# Nanobody design against a bacterial GIY-YIG nuclease family protein

The site on this bacterial GIY-YIG nuclease family protein posed a problem of mixed chemistry. Aromatic rings and leucines lay among charged side chains and exposed backbone groups, so a binder had to cover nonpolar surface without leaving polar groups unpaired.

Target sequence: MPQHEYFVYIMASSTGTLYVGVTSNLEKRVVEHQQGLIEGFTKKYGCNKLIYFEQTSDVRSALEREKQIKNWRREKKQNLLKTLNPQWKDLSLEW

Starting nanobody: QVQLVESGGGLVQPGRSLRLSCAASGYSSPYWTAAWYRQAPGKQRELVASIIGPSVTNYADSVKGRFTISRDNGKNTVYLQMNSLKPEDTAVYYCNVNGDYYWGQGTQVTVSS

The two are predicted to dock like this:
Amino acid sequence: MPQHEYFVYIMASSTGTLYVGVTSNLEKRVVEHQQGLIEGFTKKYGCNKLIYFEQTSDVRSALEREKQIKNWRREKKQNLLKTLNPQWKDLSLEW
Amino acid sequence: QVQLVESGGGLVQPGRSLRLSCAASGYSSPYWTAAWYRQAPGKQRELVASIIGPSVTNYADSVKGRFTISRDNGKNTVYLQMNSLKPEDTAVYYCNVNGDYYWGQGTQVTVSS
Repeated sequence: MPQHEYFVYIMASSTGTLYVGVTSNLEKRVVEHQQGLIEGFTKKYGCNKLIYFEQTSDVRSALEREKQIKNWRREKKQNLLKTLNPQWKDLSLEW
Repeated sequence: QVQLVESGGGLVQPGRSLRLSCAASGYSSPYWTAAWYRQAPGKQRELVASIIGPSVTNYADSVKGRFTISRDNGKNTVYLQMNSLKPEDTAVYYCNVNGDYYWGQGTQVTVSS
């Protein structure tokens, strides 16, 4: 059985557009977003700042959590960030 | 089933210090997003301190300079160092991990002469 780490994360643009994702390799995925290597929403809206992440070892929990957070209204996502990262600091600058 | 267990609360005199710990019982992962909240009788639960990622921390204004949140990923434990305690810090303190996902049952801190 593979050893697992899974990350649910939130990327933001400079104008406040939010993207929720899940990955098994957070550092690589964030770099791909920042380099514009992933077509779609984050490239289109410039969502290249990592402002939130959490880790779990269970893939099903990670997928359920991503779905849960994606389904939150924007206000609820903003309330989480107001609590945990109110200045929207880029967490990727600290690896 | 993951349960967060807080410890280190108690009754202390004003000006003294306490260190709260929050550890998971059972299966656990490193906790990159953690917070301490508190709730005094008749009041809303309020954020005390949070840590996200390696070093991004936030504090309520009422505790800045007195309280410090920290994490030991080797022990999957989150701490709250509380210095210069005041009667206004009296509350049940709750550990929270992964945003709103995991909550402890709380530990009482009472600051009284």

All structures and binding effects here were computed, and none was measured. Residues are numbered sequentially along each chain, not by an antibody scheme. Each mutant was made from, and compared with, the current lead, initially the starting nanobody.

## G53V

Binder G53, in CDR2, only grazed target F53. The predicted effect of valine was negative. It packed against target F53 and E94, but binder W32 lost its contacts with target F53 and Q55, suggesting that the added bulk displaced a useful neighbor.

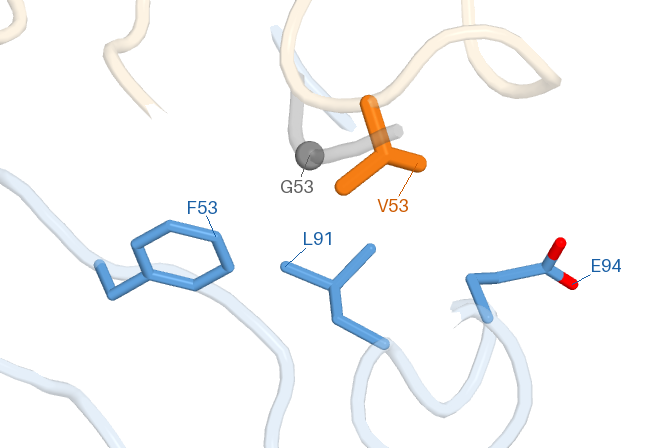
G53V near target F53, L91 and E94, with the old residue in gray, the new one in orange and the target's residues in blue. Only one of the repeated predictions is pictured each time, with dashes for its possible hydrogen bonds; some don't hold up in repeat predictions, and the text doesn't count them.

## G99P

In CDR3, the backbone of G99 hydrogen-bonded to target Y52. Proline was strongly disfavored by the calculation, and no reliable binding arrangement emerged. Its ring may have forbidden a backbone shape that the loop needed.

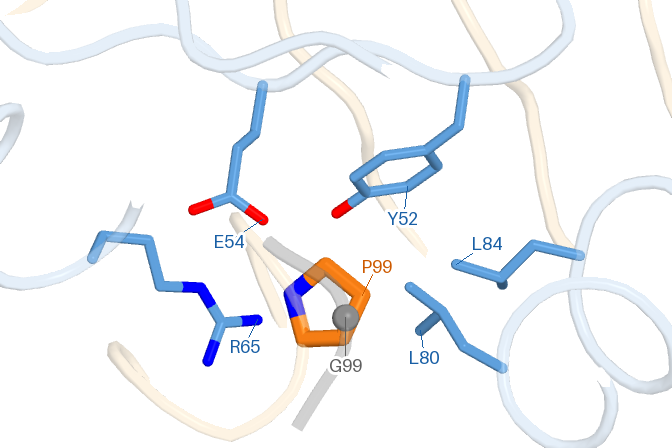
G99P with target Y52, E54, R65, L80 and L84.

## V56Y

CDR2 residue V56 rested against target K89 and L91. Tyrosine left predicted binding about the same and was not adopted. It kept those contacts and hydrogen-bonded to target N85, a gain perhaps offset by binder S50 letting go of target T83 and L84.

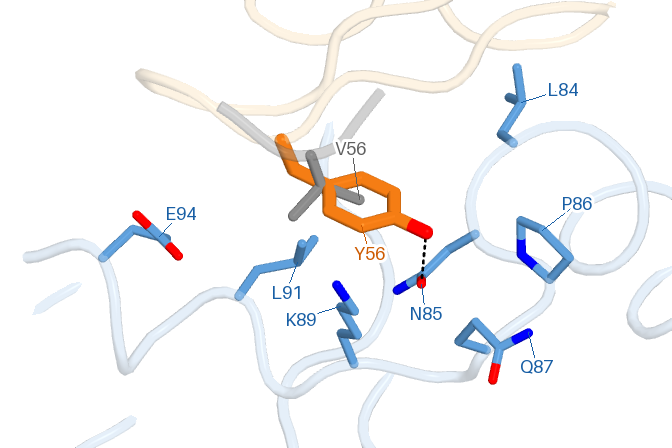
V56Y among target residues including N85, K89 and L91.

## A35S+I52L+G99S

Binder A35, in CDR1, brushed target L84, while I52 in CDR2 lay against target Y52, L84 and L91. Binder G99 bonded to target Y52. This mutant was predicted to bind more weakly. Leucine added contact with target N85, neither serine made more than glancing contact, and binder W32 and T33 lost interactions. The setback could not be assigned to any one replacement.

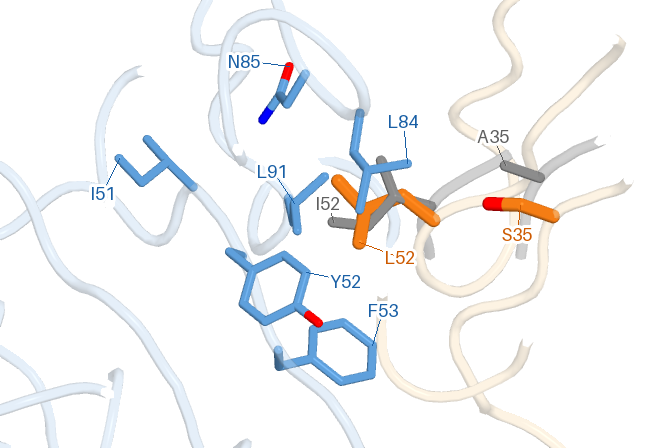
I52L and A35S near target Y52, L84, N85 and L91.

## G99A

Binder G99 offered target Y52 a backbone hydrogen bond but no side chain. Alanine was predicted to bind more tightly, and this mutant became the current lead. Packing against target Y52 and L80 took the place of the hydrogen bond. A methyl group probably filled a small nonpolar space without serine's polarity or proline's constraint.

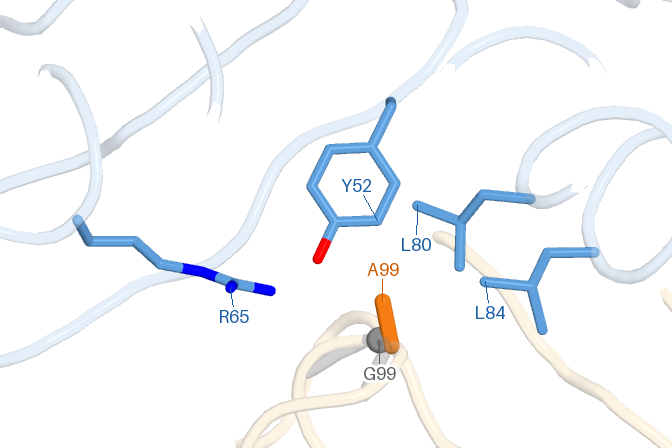
G99A with target Y52, R65, L80 and L84.

## N98P

N98, in CDR3, lay against target E54, and its backbone hydrogen-bonded to target R65. The predicted effect of proline was strongly negative. The complex could not be modelled with confidence, possibly because the ring distorted the start of CDR3.

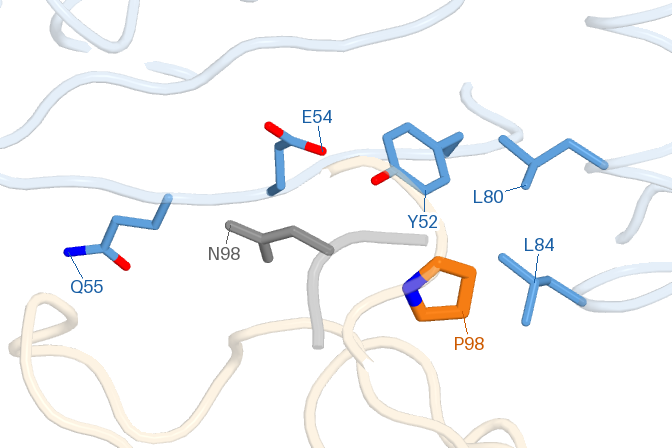
N98P laid onto the earlier design's pose, near target Y52, E54 and Q55.

## P30K

CDR1 residue P30 touched target Q55. With lysine, predicted binding was essentially unchanged, so proline stayed. The lysine found no stable partner, and binder W32 lost its contacts. New hydrogen bonds from binder S28 and S29 to target Q55 may have compensated.

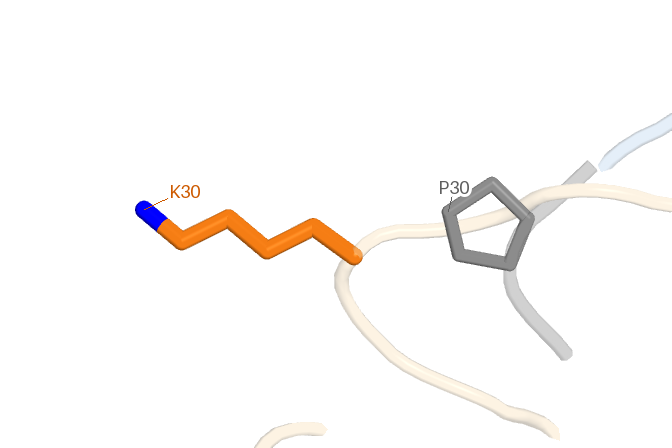
P30K with the old binder laid onto the new pose and no target residue close enough to draw.

## I52L+P54G+Y101R

In CDR2, I52 contacted target L84 and L91, and P54 met target E94. In CDR3, Y101 leaned on target R65. The combination was favored by the calculation and became the current lead, with G99A retained.

Binder L52 packed against target N85 and L91, and the backbone of binder G54 hydrogen-bonded to target E94, plausibly using the amide hydrogen that proline lacks. Binder R101 bonded to target S61 and stayed against target R65 despite their like charges. This mutant alone did not show which replacement mattered.

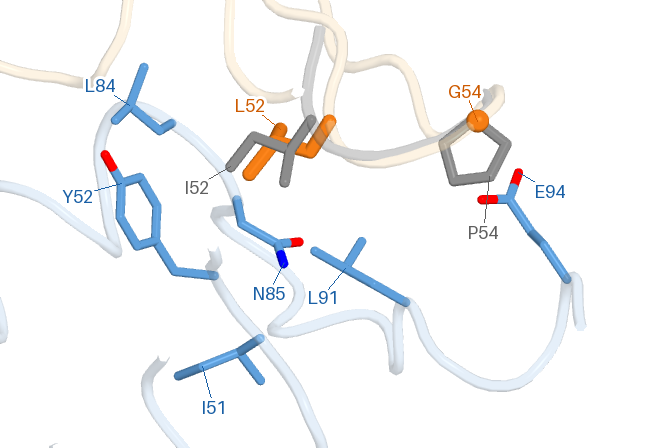
I52L and P54G near target L84, N85, L91 and E94.

## S29K

S29, in CDR1, sat against target Q55 and T56 and hydrogen-bonded to the backbone of target S57. Lysine had a negative predicted effect. It kept contact with target Q55 but reached toward target Q3 and E5, which apparently did not repay the loss of serine's short-range backbone bond.

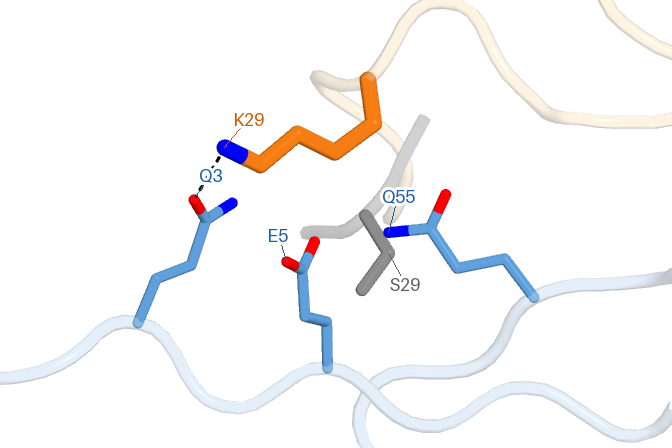
S29K with target Q3, E5 and Q55, the old binder laid onto the new pose.

## N98P

In the current lead, binder N98 still touched target E54 and bonded through its backbone to target R65. The proline mutant was predicted to bind more weakly, though the penalty was smaller than before. It retained contact with target E54 but lost the bond to R65. CDR1 contacts also shifted, suggesting that the disturbance spread beyond CDR3.

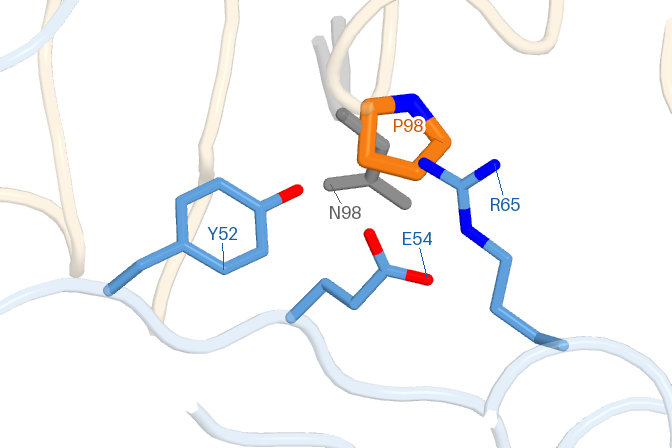
N98P with target Y52, E54 and R65.

## S28K+T33A+N98P

In CDR1, S28 skimmed target S57, while T33 packed against target Y52 and bonded to the backbone of target F53. Binder N98 engaged target E54 and R65. The calculation strongly disfavored this mutant. The alanine and proline both contacted target L84 in place of those partners, and the lysine made only faint contact. The drop exceeded that of N98P alone, perhaps because CDR1 and CDR3 lost hydrogen bonds together.

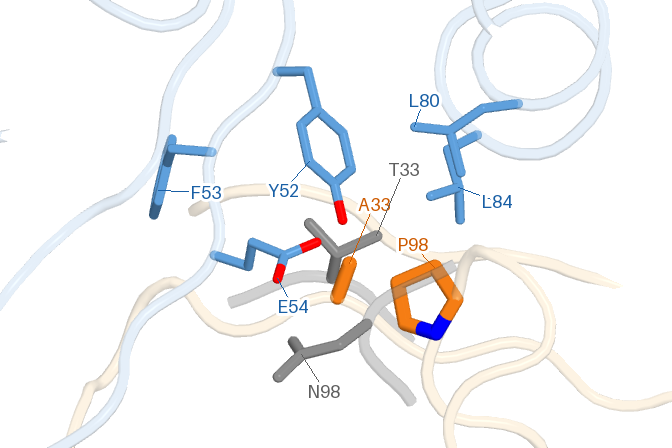
N98P and T33A with target Y52, F53, E54, L80 and L84.

## S28K

Binder S28 had only marginal contact with target S57. On its own, lysine was about neutral in the calculation and was not carried forward. It formed no lasting contact and probably pointed into solvent.

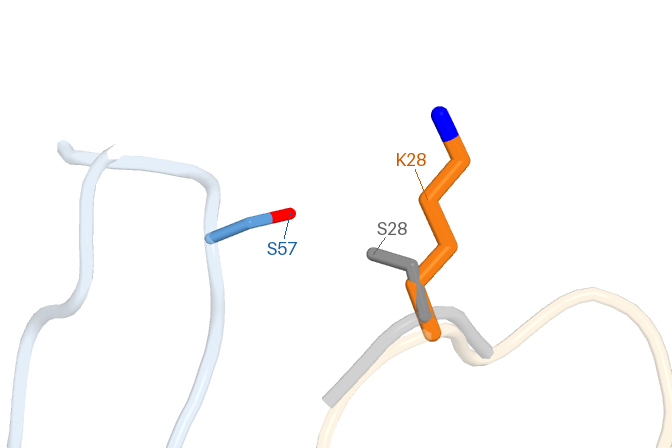
S28K beside target S57.

## S28K+P30K+N98P

Binder S28 lay near target S57, binder P30 against target Q55, and binder N98 against target E54 and R65. Weaker binding was predicted for the combination. The backbone of binder K30 bonded to target Q55, but the proline again lacked the bond to target R65. Since each lysine had been tolerated separately, N98P was the likeliest cause.

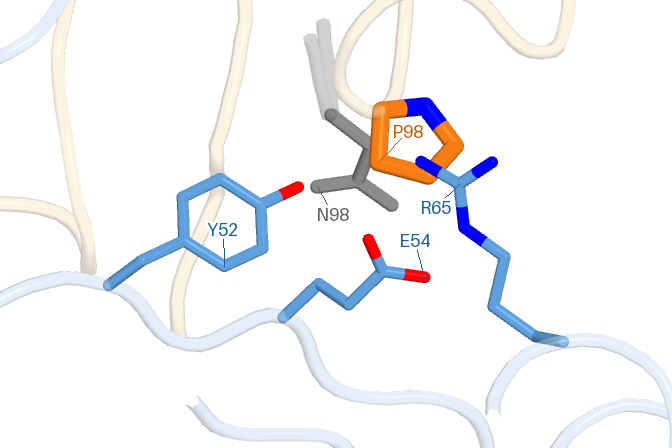
The N98P replacement of this mutant, with target Y52, E54 and R65.

## T33L+N98W+D100Q

D100, in CDR3, formed a salt bridge with target R65 and touched target W72. Binder T33 held target Y52 and F53, and binder N98 held target E54 and R65. This mutant was predicted to bind far more weakly and gave no dependable structure. Crowding by the larger side chains or loss of the charge pair could have been responsible.

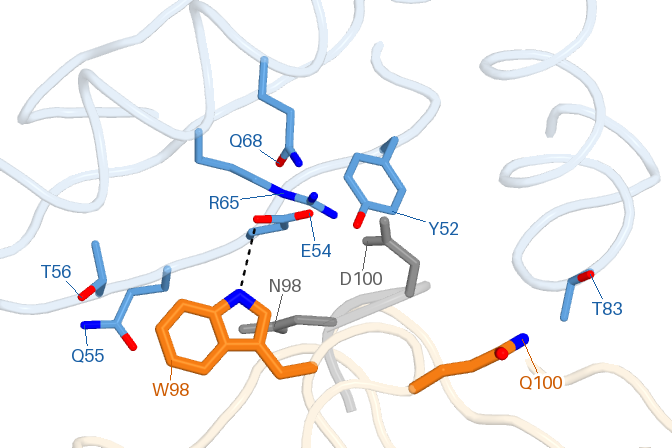
N98W and D100Q among target residues including E54, Q55, R65 and Q68.

## T33A

Binder T33 touched target Y52 and hydrogen-bonded to the backbone of target F53. Alanine made little predicted difference, and threonine was kept. The smaller residue still reached target Y52, so the hydrogen bond seemed dispensable while the rest of the interface was intact.

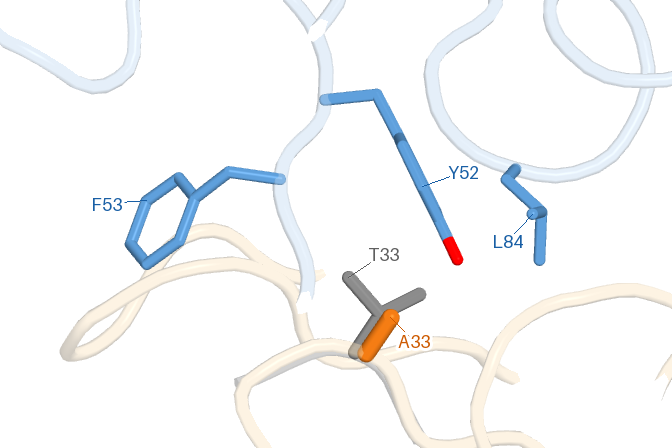
T33A with target Y52, F53 and L84.

## W32P

W32, in CDR1, lay on target F53 and hydrogen-bonded to target Q55. Proline was disfavored by the calculation. It touched target F53, E54 and Q55 but lacked that hydrogen bond, and binder G54 and S55 lost their bonds to target E94. The tryptophan may therefore have helped to position CDR2.

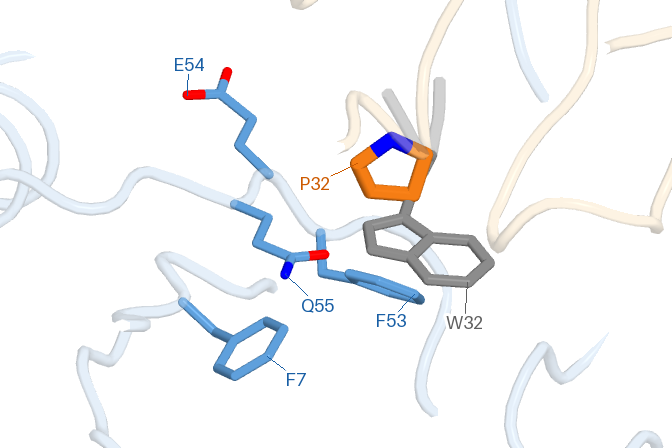
W32P with target F7, F53, E54 and Q55.

## S29G+G53E+N58G

Binder S29 bonded to the backbone of target S57, and binder G53 lightly touched target F53, L91 and E94. N58, in CDR2, bonded to the backbone of target L84 and rested on target P86. The predicted effect was large and negative, with no trustworthy model of the complex. Possible causes, which were not separated, included the removal of bonding side chains and a glutamate crowded near the like-charged target E94.

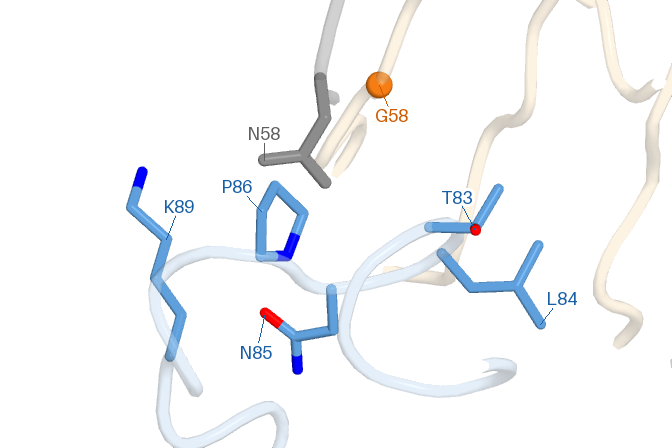
N58G with target T83, L84, N85, P86 and K89.

## R101Y

Binder R101 hydrogen-bonded to target S61 and lay alongside target R65. Restoring tyrosine was predicted to weaken binding, so arginine stayed. The ring still met target R65 but made no bond to target S61. This isolated a benefit of arginine, whose reach to that serine probably outweighed the charge repulsion.

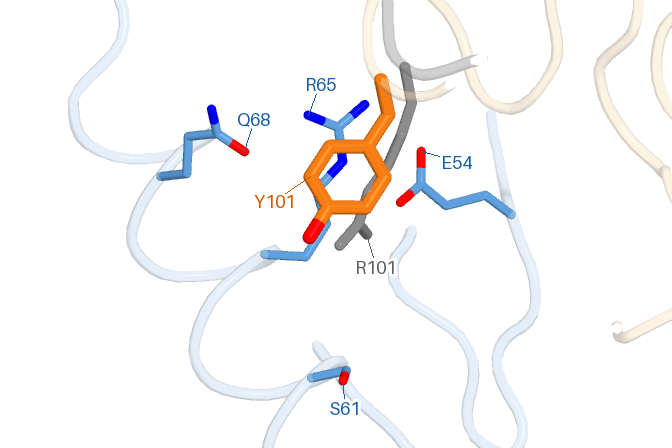
R101Y with target E54, S61, R65 and Q68.

## The resulting design

The best design carried I52L+P54G+G99A+Y101R. It was predicted to bind far more tightly than the starting nanobody, and its interface was modelled with confidence.

Final sequence: QVQLVESGGGLVQPGRSLRLSCAASGYSSPYWTAAWYRQAPGKQRELVASILGGSVTNYADSVKGRFTISRDNGKNTVYLQMNSLKPEDTAVYYCNVNADRYWGQGTQVTVSS

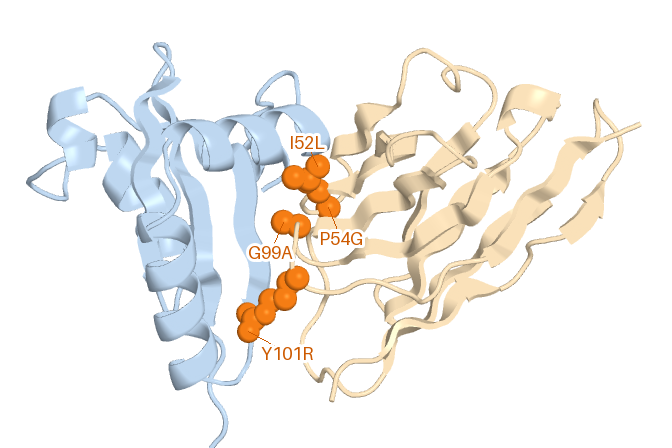
The whole final complex, with the target in pale blue, the binder in pale orange and the side chains that differ from the start as orange spheres.

## What this target asked of a binder

In CDR3, the predictions favored a small nonpolar side chain at 99, against target Y52 and L80, and arginine at 101, reaching target S61. Binder N98 and the acidic D100 engaged target R65, although D100 was never tested alone.

In CDR2, the favored design had leucine at 52 against target L91, glycine at 53, and glycine at 54 bonding to target E94, though neither I52L nor P54G was isolated. In CDR1, the calculation preferred a short hydrogen-bonding serine at 29 and tryptophan at 32, along the target's stretch from F53 to S57.

Binder positions 28, 30, 33 and 56 each tolerated a single replacement without gain. The predictions argued against proline at 32, 98 or 99, added bulk at 53, and lysine at 29.